Target, a DUF7736 domain-containing protein from Candidatus Harrisonbacteria: MEKKKFHCGDILSIITGRLLSPRRMHGVMDLLHFMTGDNGYGRDIPGASEICANHLLRQFPQLSSYEIEIALLELNKTLMSTPSHSEKKDIVVRWLEKQIKIYGAIFLVSQIPEDEWVEENHKRMIAKKK

Starting nanobody (VHH): QVQLVESGGGLVQPGGSLRLSCVASGFTLSNYVMNWFRQAPGKEREFVAGVNIDGTITYYADSVKGRFTVSRDDAKNTVYLQMNSLKPEDTGVYYCKRGLVNIRYDLWGQGTQVTVSS

Computed backbone of the complex, before any changes:
């Protein structure tokens, strides 16, 4: 089973749907590519992200804690009330630093087993078409 | 439409029990962490209990630990909160919340009132 190191912000970006990665979209795409083997999701980044988010939460169940739920709600509230783009970036960086102190900076991520990815991606494609 | 609908609230005496249900429609519950929150009059919503995607891990606020049990039945697209040994301080509106997916579109139920009073 192949494993690869990713930053906490890469993982939280996939889990939350908010761009939190220090590498921005490069981190998100790197994680998606690794987890799925770049297989069969085409341009549907949000759909692939949902499947990957489920697997990340199984690999790292500590990221499904109520504390992170509260922290995410607070982040969203703060960002919604902040008009400046540069201030928003600073808020995200500081928020991520707090999560790193709690959960760690680096996570060793496993790929989704190919048969499971194929099955879940197929379900997604059927649901998308209806 | 995507929604969560809570039920099972009511008036109960101290020491009593209630079972809350949260039925999801418009999406598949099995893909999400699910949480219960509650709100007493004049207070902010507070976390009560949560269950991870496959049901293997549950979380509880200290104030309810040992008395409340959260569970999920993904075949019925439903999350439950079994509340035992109820106290007056458990009084409030209980909300079901879908967790950790796209915080821009938080999904909450409408709430169900729980009143614990003699």
């Amino acid at each position: 089973m192949e494993k690869k190191k990713f930053h906490c912000g890469d993982i939280l970006s996939i889990i939350t749907g908010r761009l939190l990665s220090p590498r921005r979209m490069h981190g998100v795409m790197d994680l998606l590519h690794f987890m799925t083997g770049d297989n069969g999701y085409g341009r549907d980044i949000p759909g692939a992200s949902e499947i990957c988010a489920n697997h990340l939460l199984r690999q790292f169940p500590q990221l499904s804690s109520y504390e992170i739920e509260i922290a995410l709600l607070e982040l969203n509230k703060t960002l919604m009330s902040t008009p400046s783009h540069s201030e928003k970036k600073d808020i995200v960086v500081r928020w991520l630093e707090k999560q790193i102190k709690i959960y760690g900076a680096i996570f060793l991520v496993s790929q989704i087993p190919e048969d499971e990815w194929v099955e879940e991606n197929h379900k997604r494609m059927i649901a998308k078409k209806k | 439409q995507v929604q969560l609908v809570e039920s099972g609230g009511g008036l109960v005496q101290p020491g009593g029990s209630l079972r809350l249900s949260c039925v999801a429609s418009g999406f598949t519950l099995s893909n999400y962490v699910m949480n219960w929150f509650r709100q007493a009059p004049g207070k902010e919503r507070e976390f009560v209990a949560g269950v991870n995607i496959d049901g293997t891990i549950t979380y509880y606020a200290d104030s309810v630990k040992g008395r409340f049990t959260v569970s999920r039945d993904d075949a019925k697209n439903t999350v439950y909160l079994q509340m035992n040994s109820l106290k007056p301080e458990d009084t409030g509106v209980y909300y079901c919340k879908r967790g950790l997916v796209n915080i821009r579109y938080d999904l909450w139920g409408q709430g169900t009132q729980v009143t614990v009073s003699s």

The site is mostly helical. It mixes the target's hydrophobic Ile15, Leu57, Tyr66, Leu72 and Leu73 with polar Asn54 and Ser64 and acidic Glu50 and Glu69. The binder meets it with all three CDR loops and part of the framework.

All structures and binding effects here come from computation and would have to be confirmed by experiment. Residues are numbered sequentially along each chain, not by an antibody scheme. Every mutation is in the binder, and each step is built on and compared with the running best.

## Step 1: positions 59 and 101

What comes of glutamine in place of Tyr59 in CDR2 and isoleucine in place of Val101 in CDR3? The result is a predicted gain, and both mutations are carried forward.

Tyr59 rests against the target's Ser64 and Ser65, whereas Gln59 lies against Ser65 and Tyr66 and hydrogen-bonds to the Tyr66 backbone. Val101 only grazes target Ile15 and Thr16, while the larger Ile101 packs against Ala53 and Leu57. Binder Leu100 loses its contact with target Ile15. The new hydrogen bond, the hydrophobic packing or both may account for the gain.

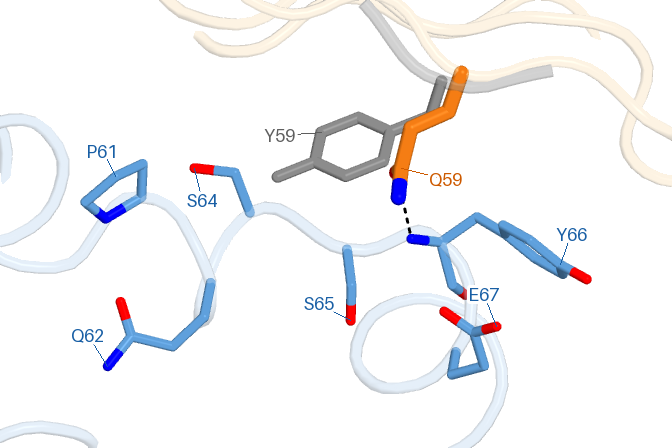
Glutamine in place of Tyr59 is shown near target Ser64, Ser65 and Tyr66, with the old side chain gray, the new one orange and target residues blue. These views use one predicted model apiece and draw its polar contacts as dashes; a bond that most other predictions lack is treated as absent in the text.

## Step 2: positions 103 and 104

How does CDR3 fare with tryptophan in place of both Ile103 and Arg104? The pair is expected to reduce affinity and is dropped.

Ile103 makes a backbone-to-backbone hydrogen bond with target Thr16 and packs against Thr16 and Leu72, while Arg104 only brushes Thr16 and Gly17. The variant cannot be placed reliably on the target, so crowding by the bulky rings is only a possibility.

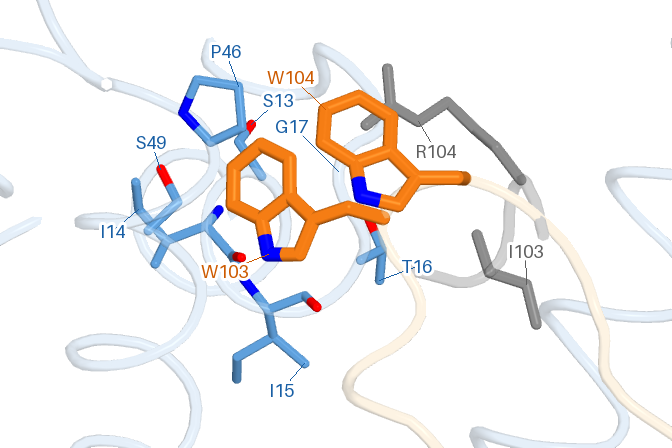
Tryptophans in place of Ile103 and Arg104 are overlaid on the earlier design's pose, near target Ile15, Thr16 and Gly17.

## Step 3: positions 59 and 99

What about tryptophan in place of Gln59, with histidine in place of Gly99 in CDR3? This brings a large predicted loss, and the running best stands.

Tryptophan removes the amide suited to bonding with the target's Tyr66 backbone. Gly99 sits at the edge of target Glu69, where a side chain might not fit. No dependable pose emerges to test either idea.

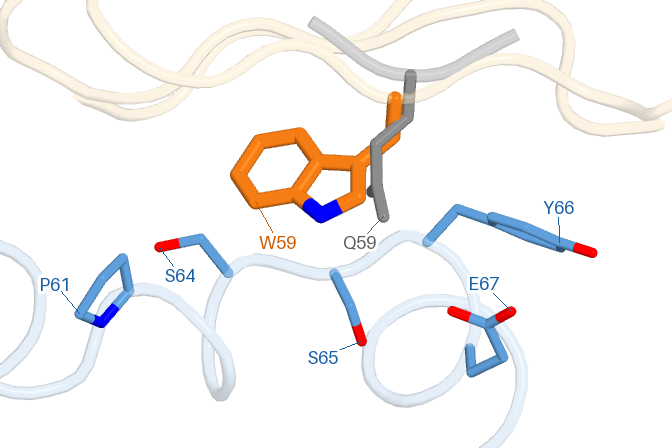
Tryptophan in place of Gln59 appears beside target Ser65 and Tyr66.

## Step 4: positions 30, 52, 97 and 100

What follows from aspartate in place of Ser30, serine in place of Asn52, glutamate in place of Lys97 and methionine in place of Leu100? The set is predicted to be strongly deleterious and is discarded.

Ser30 in CDR1 and Asn52 in CDR2 hardly meet the target. In CDR3, Lys97 forms a salt bridge with target Glu69, and Leu100 packs against target Leu57 and Ser64 while its backbone bonds to Glu69. The new contacts are uncertain, but an acid at 97 would plausibly repel Glu69.

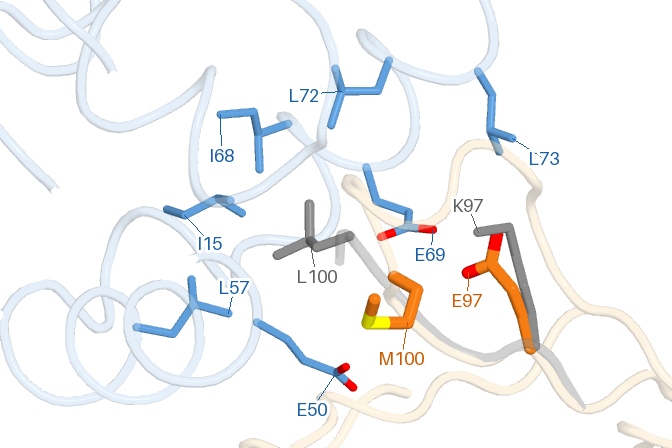
Methionine in place of Leu100 and glutamate in place of Lys97 are overlaid on the earlier design's pose, near target Leu57, Glu69 and Leu73.

## Step 5: positions 30 and 100

What is the effect of glycine in place of Ser30 and arginine in place of Leu100? They are expected to reduce affinity sharply, so neither is kept.

The variant has no convincing placement. Arginine may be too long and polar for the spot leucine occupies against target Leu57, although glycine could also loosen CDR1.

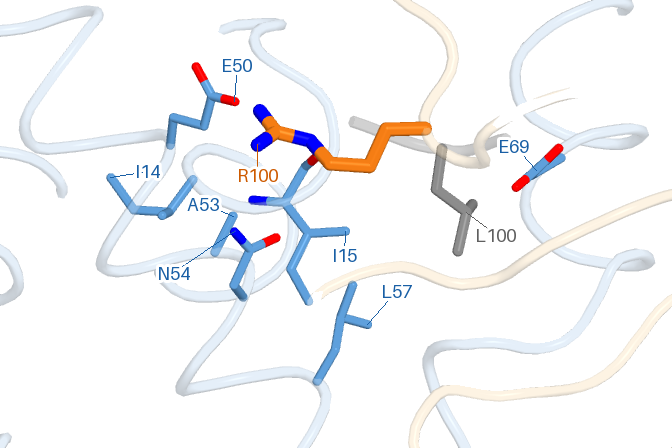
Arginine in place of Leu100 is drawn with target Ile15, Leu57 and Glu69.

## Step 6: positions 30, 97, 100 and 101

How does the binder respond to aspartate in place of Ser30, serine in place of Lys97, proline in place of Leu100 and arginine in place of Ile101? The predicted loss is large, and the running best is unchanged.

With no trustworthy pose, the reasons are inferred from chemistry. Serine cannot form a salt bridge with target Glu69, proline has no backbone NH to donate to it, and arginine puts a charge where isoleucine meets target Ala53 and Leu57.

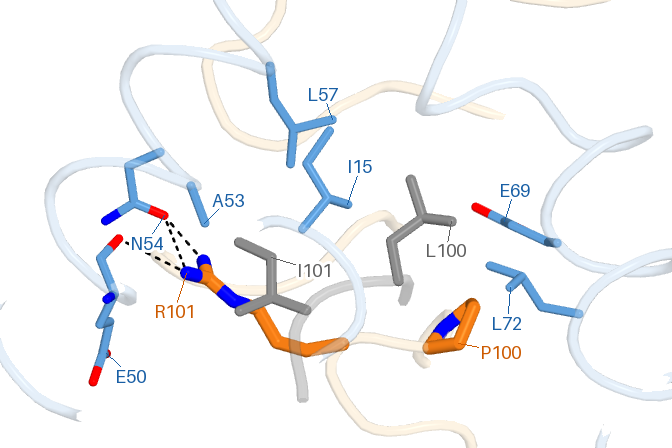
Proline in place of Leu100 and arginine in place of Ile101 are shown with target Ala53, Leu57 and Glu69.

## Step 7: positions 53, 99, 100 and 106

What happens with asparagine in place of Ile53, leucine in place of Gly99, asparagine in place of Leu100 and tyrosine in place of Asp106? Predicted affinity falls steeply, and all four are set aside.

Ile53 in CDR2 and Leu100 both cover target Leu57, a job polar asparagine probably does less well. The other mutations add bulk where CDR3 only skims target Glu69 and Leu73. How the variant would sit is unresolved.

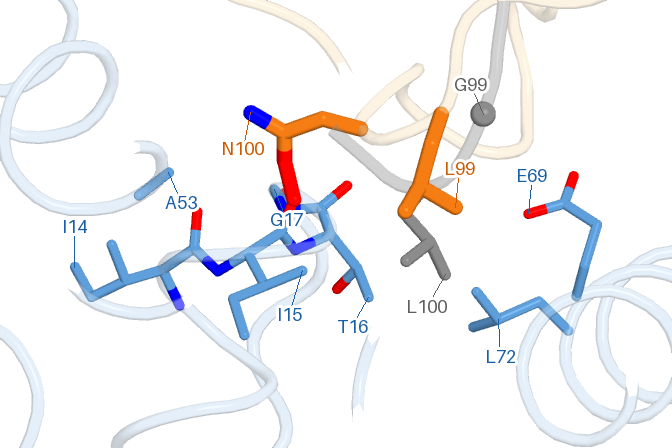
Asparagine in place of Leu100 and leucine in place of Gly99 appear near target Ile15, Glu69 and Leu72.

## Step 8: positions 32 and 103

What do arginine in place of Tyr32 in CDR1 and leucine in place of Ile103 do? Together they are predicted to be neutral, and the step 1 design remains the running best.

Arg32 turns a hydrogen bond with target Glu50 into a salt bridge. Leu103 keeps the backbone bond to target Thr16 but loses the packing against Thr16 and Leu72. Elsewhere, binder Asn31 gains a hydrogen bond to target Arg58, and Leu100 regains contact with target Ile15. These changes may cancel out.

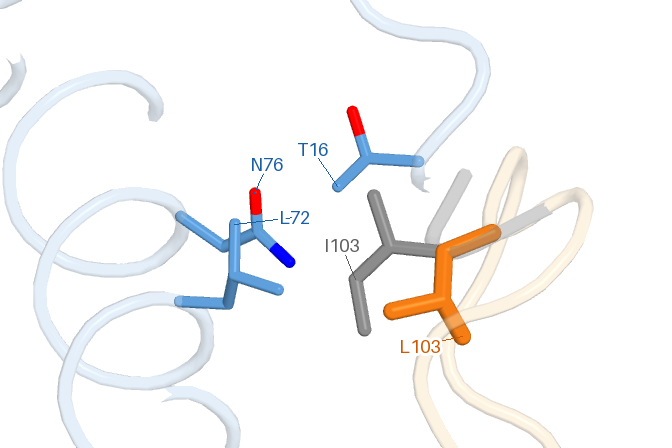
Leucine in place of Ile103 is shown with target Thr16, Leu72 and Asn76.

## Step 9: positions 33 and 53

Where do threonine in place of Val33 in CDR1 and glutamate in place of Ile53 lead? They give a large predicted loss and are not retained.

Val33 lightly touches target Leu57 and Ser64, and Ile53 packs against Leu57 and Arg58. Glutamate might seem a partner for that arginine, but no reliable complex results. Added polarity beside target Leu57 may be the cost.

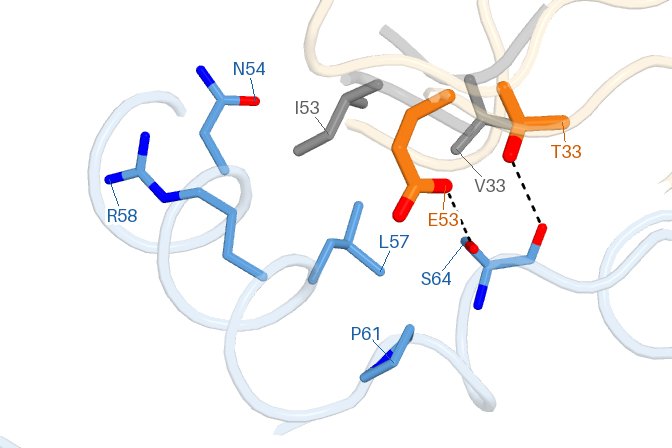
Glutamate in place of Ile53 and threonine in place of Val33 are drawn with target Leu57, Arg58 and Ser64.

## Step 10: positions 102 and 103

What if CDR3 has valine in place of Asn102 and serine in place of Ile103? The pair is predicted to be deleterious and is left behind.

Asn102 and Ile103 pair their backbones with those of target Ile15 and Thr16, respectively. New side chains could disturb this indirectly by reshaping the loop, but the variant's pose is too uncertain to tell.

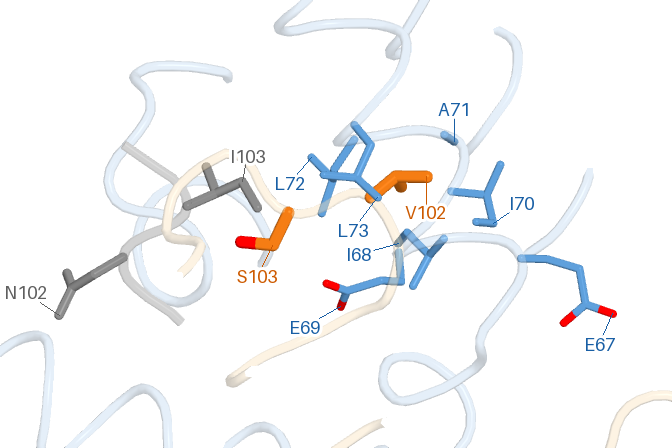
Valine in place of Asn102 and serine in place of Ile103 are overlaid on the earlier design's pose, with target Glu69, Leu72 and Leu73.

## Step 11: positions 31 and 100

How do valine in place of Asn31 in CDR1 and isoleucine in place of Leu100 perform? They are expected to reduce affinity, so the running best holds.

Asn31 lies against target Asn54 and bonds to it through the backbone, while Leu100 meets target Leu57, Ser64 and Glu69. Valine may suit its polar neighbour poorly, or isoleucine's shape may fit less well. Without a credible pose, the cause stays open.

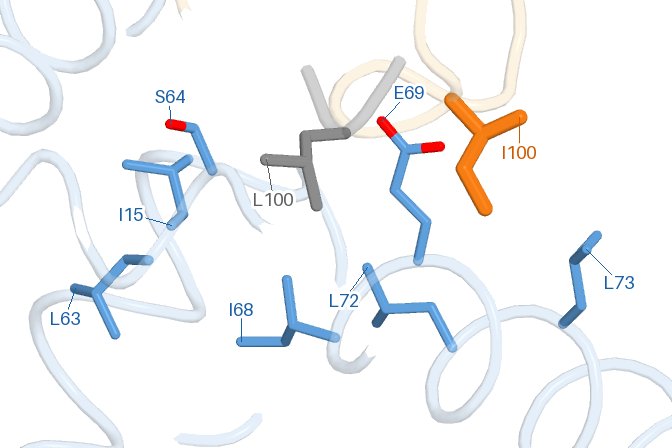
Isoleucine in place of Leu100 appears among target Ser64, Glu69 and Leu72.

## Step 12: positions 32, 35, 53 and 97

What results from arginine in place of Tyr32, tyrosine in place of Asn35, leucine in place of Ile53 and histidine in place of Lys97? The set is expected to enhance affinity greatly, and this design becomes the running best.

In CDR1, Asn35 scarcely reaches target Glu69, but Tyr35 packs against Tyr66 and Glu69 and hydrogen-bonds to the Ser64 backbone. Arg32 again forms a salt bridge with target Glu50. Leu53 keeps contact with target Leu57 and trades Arg58 for Asn54. His97 replaces the salt bridge to target Glu69 with a hydrogen bond and packing, and still touches Leu73.

CDR3 also shifts. Leu100 leaves target Ser64 for Leu72 and Leu73, Ile101 leaves target Ala53 for Ile15, and Ile103 loses its backbone bond to target Thr16. Tyr35 plausibly fills unused space, but no single mutation can take the credit.

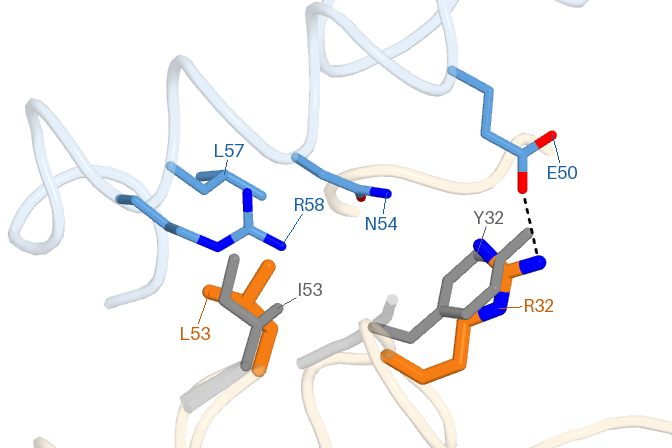
Leucine in place of Ile53 and arginine in place of Tyr32 are shown with target Glu50, Asn54 and Leu57.

## Step 13: positions 97 and 100

What about methionine in place of His97 and tyrosine in place of Leu100? A large predicted loss follows, and both are dropped.

Methionine cannot reproduce histidine's hydrogen bond to target Glu69, and tyrosine may be too big for leucine's place against target Leu72 and Leu73. Both are inferences, since the variant lacks a well-defined pose.

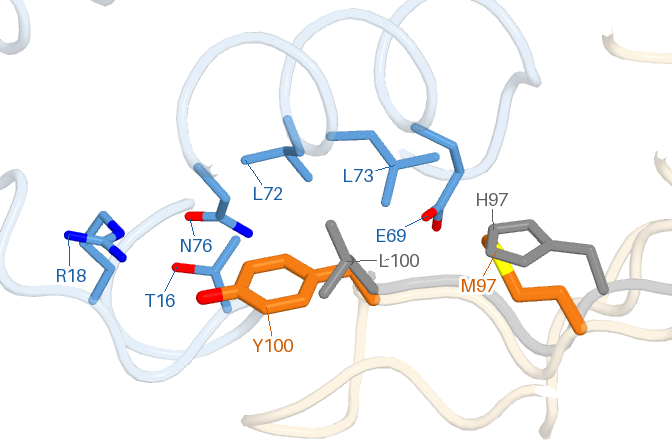
Tyrosine in place of Leu100 and methionine in place of His97 are drawn near target Glu69, Leu72 and Leu73.

## Step 14: positions 100 and 103

How does CDR3 take valine in place of Leu100 and histidine in place of Ile103? The pair is predicted to be beneficial and joins the running best.

Val100 preserves the backbone bond to target Glu69 and the packing against Leu72 and Leu73. Ile103 by now only grazes target Ile15, and His103 makes no lasting contact. Binder Asn102 loses a hydrogen bond to target Asn54, and Asp106 loses contact with target Leu73. These contacts do not explain the gain.

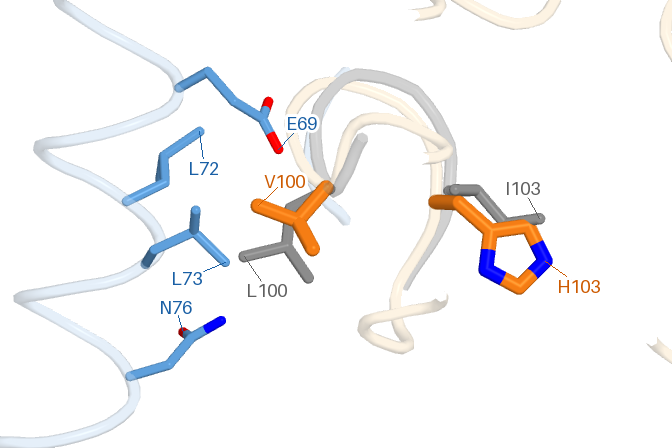
Valine in place of Leu100 and histidine in place of Ile103 appear with target Glu69, Leu72 and Leu73.

## Step 15: positions 35 and 53

What comes of threonine in place of Tyr35 and tyrosine in place of Leu53? They are predicted to be strongly deleterious and are not carried forward.

Thr35 holds none of tyrosine's contacts with target Ser64, Tyr66 and Glu69. Tyr53 gives up target Asn54 but packs against Leu57 and Arg58 and bonds to their backbones. Binder Arg32 loses its salt bridge to target Glu50, and His97 its hold on target Glu69. New packing by binder Phe47, Gln59 and Val100 apparently fails to compensate.

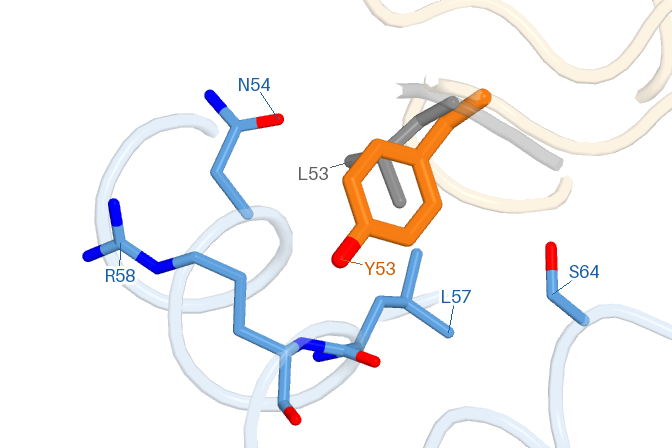
Tyrosine in place of Leu53 is shown beside target Asn54, Leu57 and Arg58.

## Step 16: positions 35 and 54

What happens with asparagine in place of Tyr35 and glycine in place of Asp54 in CDR2? Affinity is expected to drop sharply, and the running best stays.

Binder Asp54 has only marginal contact with target Arg58, and asparagine is probably too short to reach target Ser64 and Tyr66 as tyrosine does. No reliable pose is found. The result fits an important role for Tyr35, though the glycine may contribute.

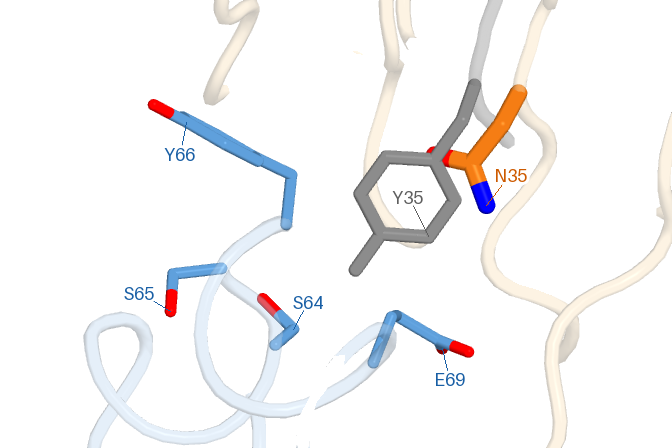
Asparagine in place of Tyr35 is drawn with target Ser64, Tyr66 and Glu69.

## The resulting design

The overall best is the step 14 design, a large predicted gain over the start. It carries Arg32, Tyr35, Leu53, Gln59, His97, Val100, Ile101 and His103.

Its sequence: QVQLVESGGGLVQPGGSLRLSCVASGFTLSNRVMYWFRQAPGKEREFVAGVNLDGTITQYADSVKGRFTVSRDDAKNTVYLQMNSLKPEDTGVYYCHRGVINHRYDLWGQGTQVTVSS

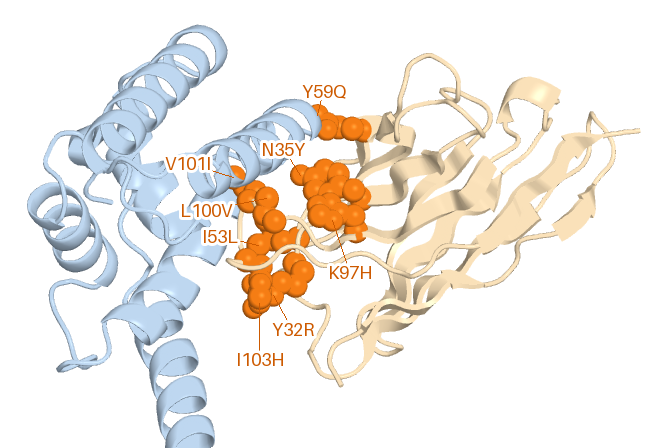
The whole final complex shows the target in pale blue, the binder in pale orange and the side chains that differ from the start as orange spheres.

The predictions favor a binder that surrounds target Glu69 with hydrogen bonds and covers the hydrophobic surface nearby. His97 and the backbones of Val100 and Ile101 supply those bonds, while the aliphatic side chains at 100 and 101 cover target Ile15, Ile68, Leu72 and Leu73. Framework Phe37, Phe47 and Trp108 add packing against target Ile70, Tyr66 and Leu73, respectively.

They also favor tyrosine at binder position 35 and glutamine at 59, which reach the target backbone at Ser64 and Tyr66, and leucine or isoleucine at 53 against target Leu57. At 32, either arginine or tyrosine can partner target Glu50.

Designs are predicted to fare worse with a short residue replacing Tyr35, a polar or aromatic one at 53, tryptophan at 59, glutamate, serine or methionine at 97, or bulk at 99. Position 100 appears selective: polar residues, proline, tyrosine and even methionine and isoleucine occur there only in designs with predicted losses. Because every step combines mutations, these preferences are inferred from combinations.